User: The target is the pilus assembly protein CpaE from Brachybacterium. What is the site like where my minibinder sits?

Target sequence: MIDIDIARRLRDAGLDWAPADGDLFVIDNEQLREEPFMLSTMVIETGRGRAGEAVFRFNGTTEWALDSVEQHEAVWIPREDQLRAALGEAFGALRREDDGGFVVELRDAARSRATEEAEAAAEAGDAASVGEAPVREVPAPEAEDALAGALLIHLTR

Starting binder sequence: SYDIRFYLDGNRLRARVLNDPDIEGEPIATLVLDGVLFVLVLYRDKETGEVVQRVAYRIIPVQ

Model: The site consists mostly of strands and loops, with many aromatic and aliphatic side chains. Binder strands 3 and 5 form backbone hydrogen bonds with it. Every structure and outcome discussed here is a computational prediction rather than a measurement.

User: With the starting design as the current lead, what does L40→D do?

Model: Binder L40, on strand 4, rests against target F25, I27 and F37. The variant is far less likely to bind, by the model, and has no reliable pose. The likely cause is that aspartate brings a charge into a greasy patch, where nothing compensates for its loss of water.

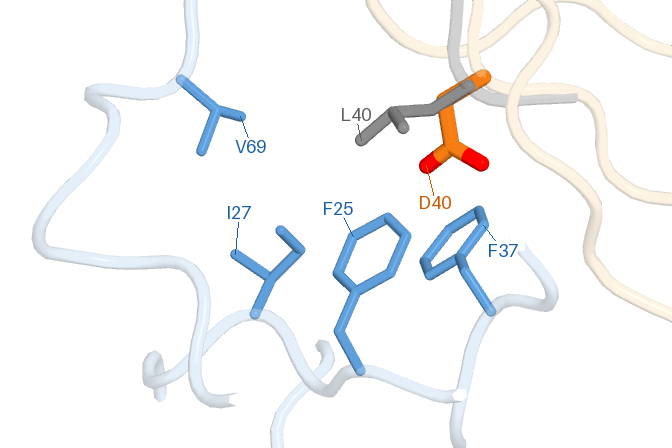
L40→D laid onto the earlier pose, with the old side chain gray, the new one orange and target F25, I27, F37 and V69 blue. In every panel, a dashed line is a polar contact in that particular model; a bond that most other predictions lack is treated as absent in the text.

User: What about L40→E with Y57→G?

Model: Binder L40 covers that same patch, while Y57, on strand 5, touches target S40 and I44. This pair underperforms badly in silico, with no dependable placement. Burying a charge could be responsible, as could putting flexible glycine in a strand; their effects cannot be separated here.

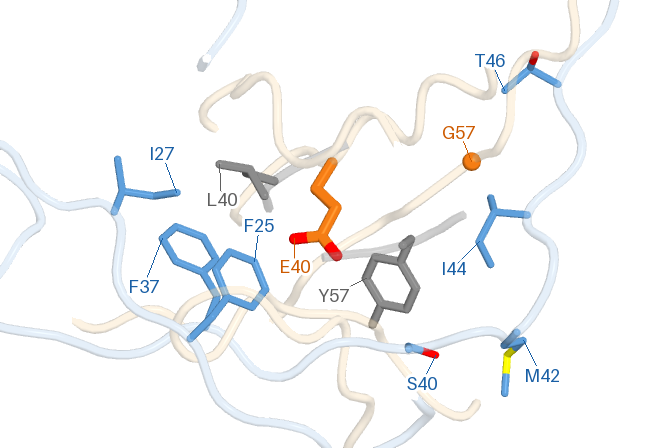
L40→E and Y57→G laid onto the earlier pose, near target F25, I27, F37, S40 and I44.

User: And Q63→F?

Model: Q63 ends the binder and has no persistent target contact. The variant comes out about level in the prediction and is not kept. The phenylalanine reaches target N59, and binder I4 and Y57 pick up target M42, while binder L13 loses target F56. A contact from a mobile terminus probably adds little.

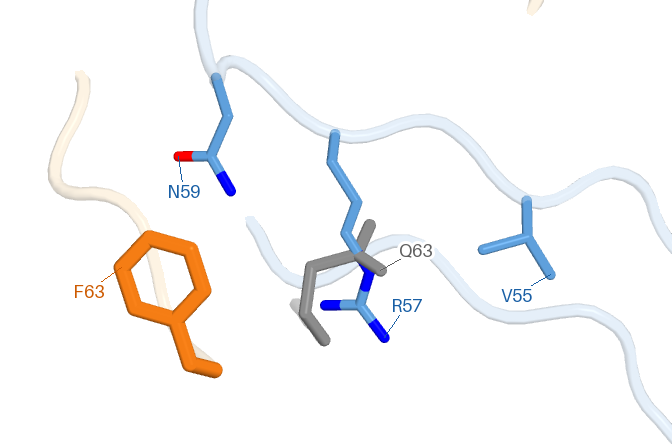
Q63→F beside target V55, R57 and N59.

User: How does T30→W with I59→Y fare?

Model: Binder T30, on strand 3, touches target L66, hydrogen-bonds to S68 and pairs with the backbone of D67 and V69. Binder I59, on strand 5, meets target F56 and F58. The variant falls far behind in the prediction, and its pose is uncertain. Either larger ring might crowd a closely fitted strand.

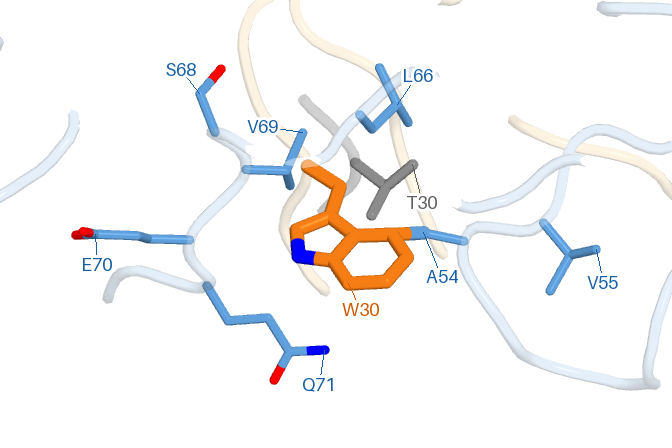
T30→W with target L66, S68, V69 and their neighbors.

User: What happens with L33→T and A56→Y?

Model: Binder L33, on strand 3, contacts target W17, P19 and Q71. Binder A56, on strand 5, touches target F25 and pairs with the backbone of M38 and S40. By the model, binding becomes much less likely, and no trustworthy pose emerges. Tyrosine may not fit the alanine's space, or threonine may cover the leucine's patch poorly.

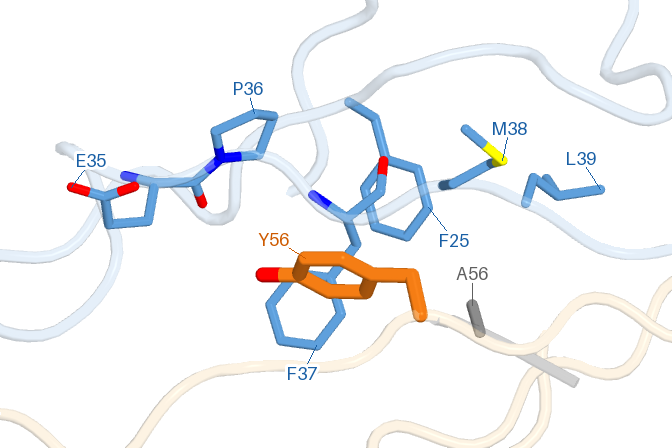
A56→Y laid onto the earlier pose, near target F25, F37, M38 and L39.

User: And L8→M with I28→L?

Model: Binder L8, on strand 1, grazes target W64, and binder I28, on strand 3, lies against target L32. The pair performs about the same in silico, so the current lead stays. Methionine meets target W64 more fully and leucine keeps target L32. Binder Y57 gains target M42, while binder I4 loses target I44. These similar hydrophobic side chains appear to be tolerated.

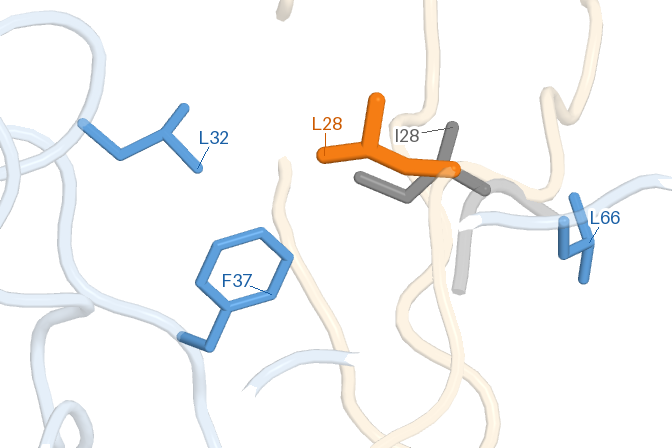
I28→L with target L32, F37 and L66.

User: What does P61→L do?

Model: Binder P61, late in strand 5, rests on target F58. The variant comes out ahead in the prediction and becomes the current lead. Leucine contacts target I44 and T46 instead. Target M42 gains packing from binder F6 and Y57 and a backbone hydrogen bond from binder R58. Binder I4 and F6 lose target I44, and binder L37 loses target F58. Proline restricts the backbone and lacks an amide hydrogen, so replacing it plausibly lets the strand pair further along the target.

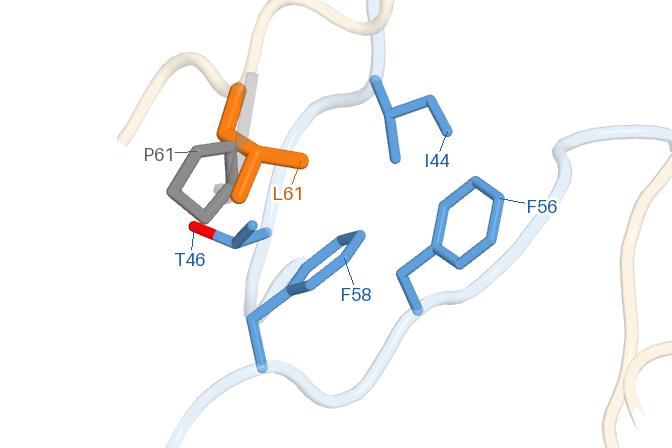
P61→L with target I44, T46, F56 and F58.

User: From there, what about R12→E?

Model: Binder R12, on strand 2, only brushes target A65. This variant underperforms the current lead in silico. The glutamate just reaches target E63, and binder F6 regains target I44. Repulsion between the acids is possible, though so faint a contact is weak evidence.

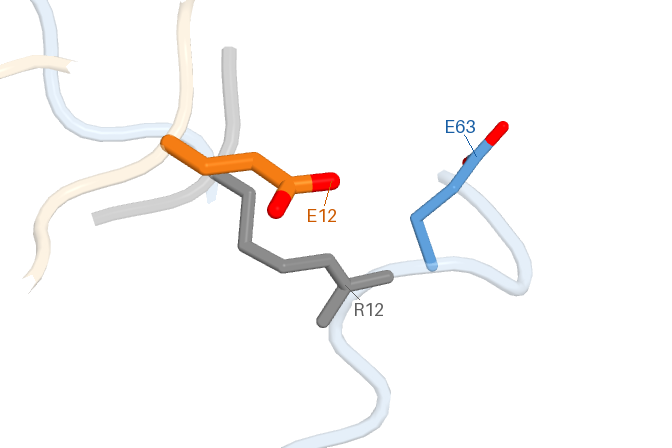
R12→E near target E63, with the old binder laid onto the new pose.

User: And Y57→R?

Model: In the current lead, binder Y57 lies against target S40 and M42. The variant is less likely to bind, by the model. Arginine touches target I44 instead, as do binder I4 and F6, while target M42 loses binder F6, I59 and its backbone bond with binder R58. The ring may help hold this stretch in place.

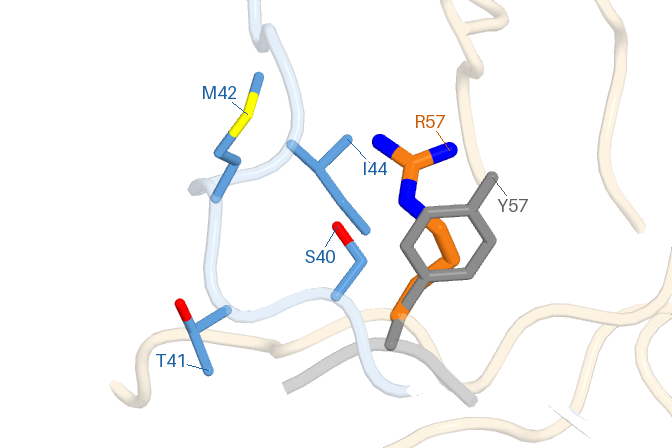
Y57→R with target S40, T41, M42 and I44.

User: How about R54→Y?

Model: Binder R54, on strand 5, runs along target E35, P36 and F37 and pairs with the backbone of M38. The prediction puts this variant far behind. Tyrosine keeps those contacts except target P36, and binder L42 loses target F37. A flexible, positive side chain probably suits the area around target E35, although the starting design's salt bridge to it is already absent in the current lead.

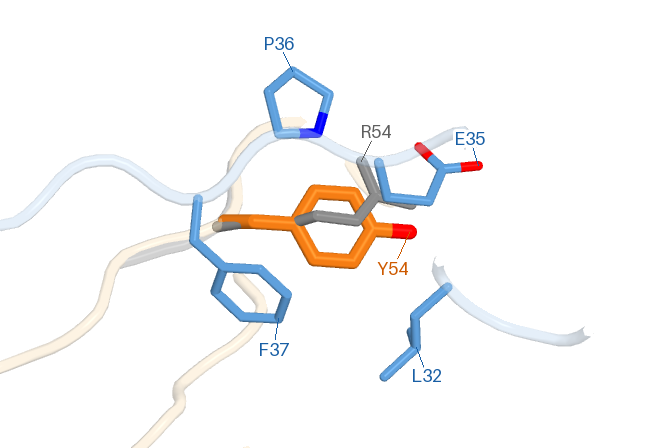
R54→Y with target L32, E35, P36 and F37.

User: What does L40→I do?

Model: Binder L40 now contacts target I27 and F37. The variant underperforms in silico. Isoleucine keeps only target F37, and binder I59 loses target M42. Hydrophobicity alone seems insufficient: leucine branches farther from the backbone and may reach across this patch better.

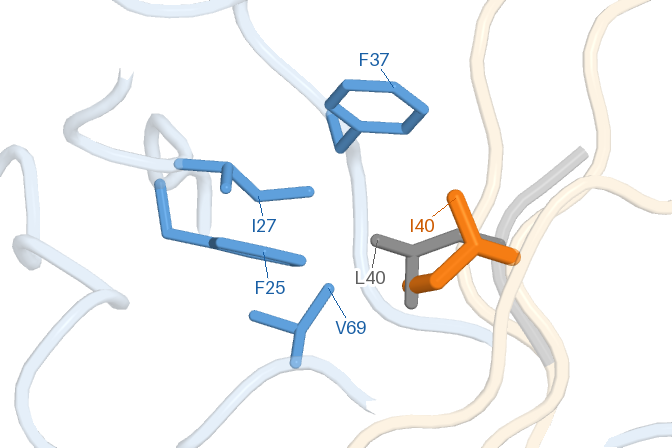
L40→I with target F25, I27, F37 and V69.

User: And V32→E with F38→Y?

Model: Binder V32, on strand 3, skims target V69 and Q71, while binder F38, on strand 4, sits against target L39. The pair outperforms the current lead in silico, so both mutations are carried forward. Their own contacts stay the same. Elsewhere, binder F6 trades target M42 for I44 and F58, and binder L8 gains target F58. Binder R58 loses its backbone bond to target S40, and binder I59 loses target M42. More polar side chains may suit these positions if they are partly exposed, but neither mutation can be credited alone.

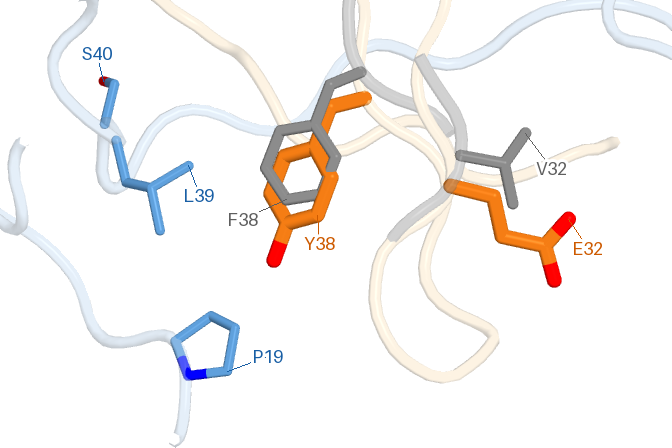
F38→Y and V32→E with target P19, L39 and S40.

User: What about I4→L?

Model: Binder I4, on strand 1, touches target M42. The variant comes out behind in the prediction. Leucine makes no lasting contact, and binder I59 loses target A54, though binder R58 gains target V43. Isoleucine's branching near the backbone may favor the strand and aim the side chain at the target.

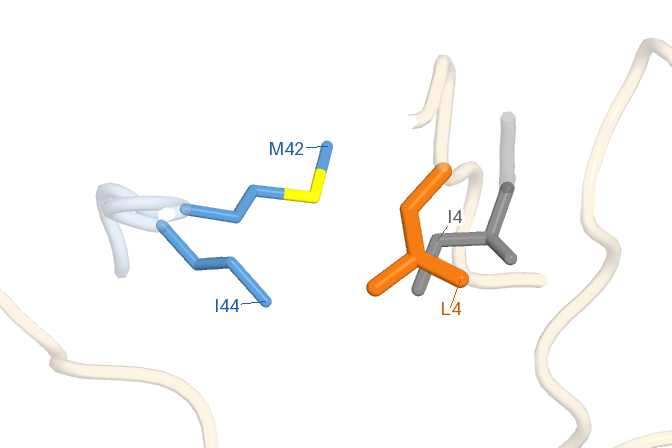
I4→L with target M42 and I44.

User: And V55→A?

Model: Binder V55, on strand 5, only lightly touches target F37, M38 and S40. By the model, this variant is much less likely to bind. Alanine still grazes target F37 and M38, but binder F6, L8 and L13 all lose target F58. The local contacts do not explain so large a drop; valine may support the binder's own sheet.

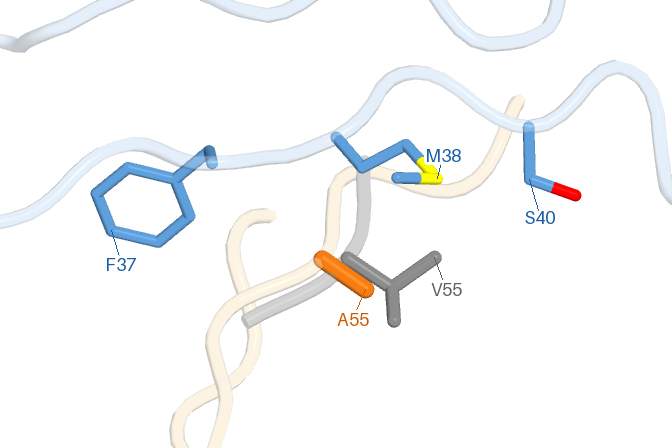
V55→A with target F37, M38 and S40.

User: How does F6→Y fare?

Model: Binder F6, on strand 1, nestles among target I44, F56 and F58. In silico, the variant underperforms. Tyrosine retains only target I44, while binder I4 loses target M42 and binder I59 loses target A54. The added hydroxyl is probably a poor match for this nonpolar cluster.

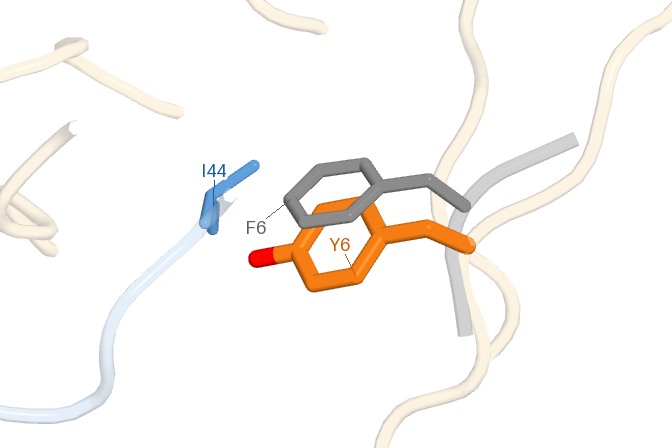
F6→Y near target I44, with the old binder laid onto the new pose.

User: What happens with I59→P?

Model: Binder I59 now contacts target T46 and A54. The variant lands far behind in the prediction. Proline meets target F58 instead, and binder I4, L8 and Y57 lose target M42, F58 and I44, respectively. Proline likely distorts strand 5 between residues that pair with the target's backbone.

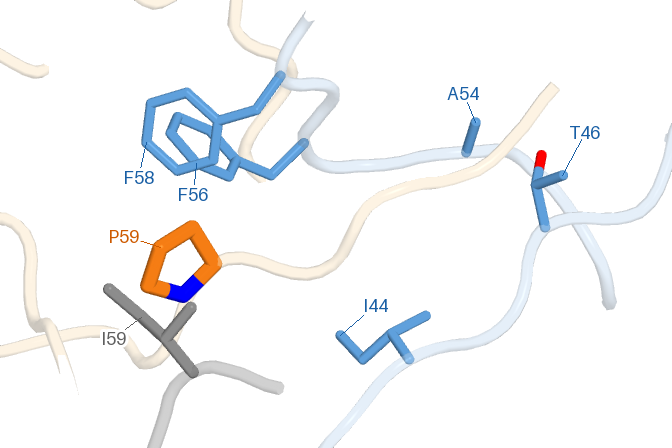
I59→P with target I44, T46, A54, F56 and F58.

User: And Y7→F?

Model: Binder Y7, on strand 1, makes only glancing contact with target F58. The model makes this variant less likely to bind. Phenylalanine touches the same residue just as lightly, and binder R58 gains target V43. These contacts leave the result unexplained.

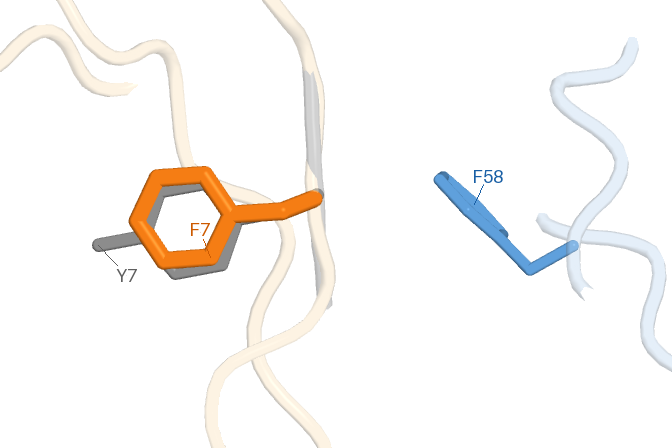
Y7→F beside target F58.

User: Which design is best overall?

Model: The one carrying V32→E, F38→Y and P61→L. It comes out far ahead of the start in the prediction, with a confidently modelled interface.

Final binder sequence: SYDIRFYLDGNRLRARVLNDPDIEGEPIATLELDGVLYVLVLYRDKETGEVVQRVAYRIILVQ

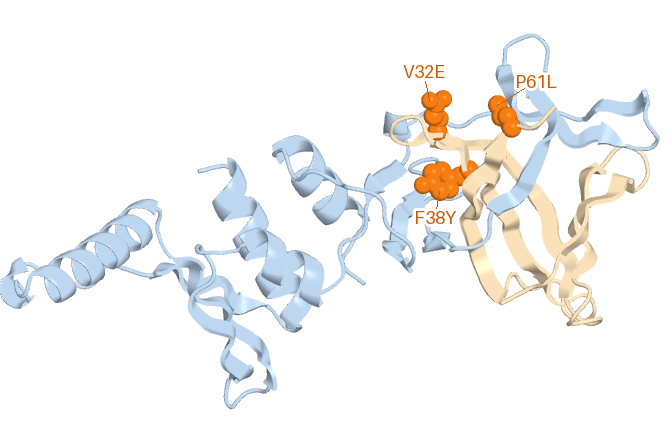
The whole final complex, with the target pale blue, the binder pale orange and side chains that differ from the start as orange spheres.

User: So what does this target want from a binder?

Model: The predictions favor a sheet that pairs with the target's backbone: binder T30 with target D67 and V69, and binder R54 through V62 with target M38 through T46. Along the latter stretch they favor arginine at 54, valine at 55, tyrosine at 57, isoleucine at 59 and leucine at 61, which ends up against target R48 and A54.

They also favor closely fitted hydrophobic side chains: binder L40 against target F25, I27 and F37, binder F6 against target I44, F56 and F58, and binder I4 against target M42. Binder L8, L13, L31 and L33 extend that nonpolar surface. Binder E32 and Y38 are favored as a pair, and binder R12 and Y7 are worth keeping despite their scant contact.

The predictions argue against acids at binder position 40, proline in strand 5 and a hydroxyl on binder F6. Large rings at binder positions 30, 56 and 59 are also suspect, although each appears only alongside another mutation.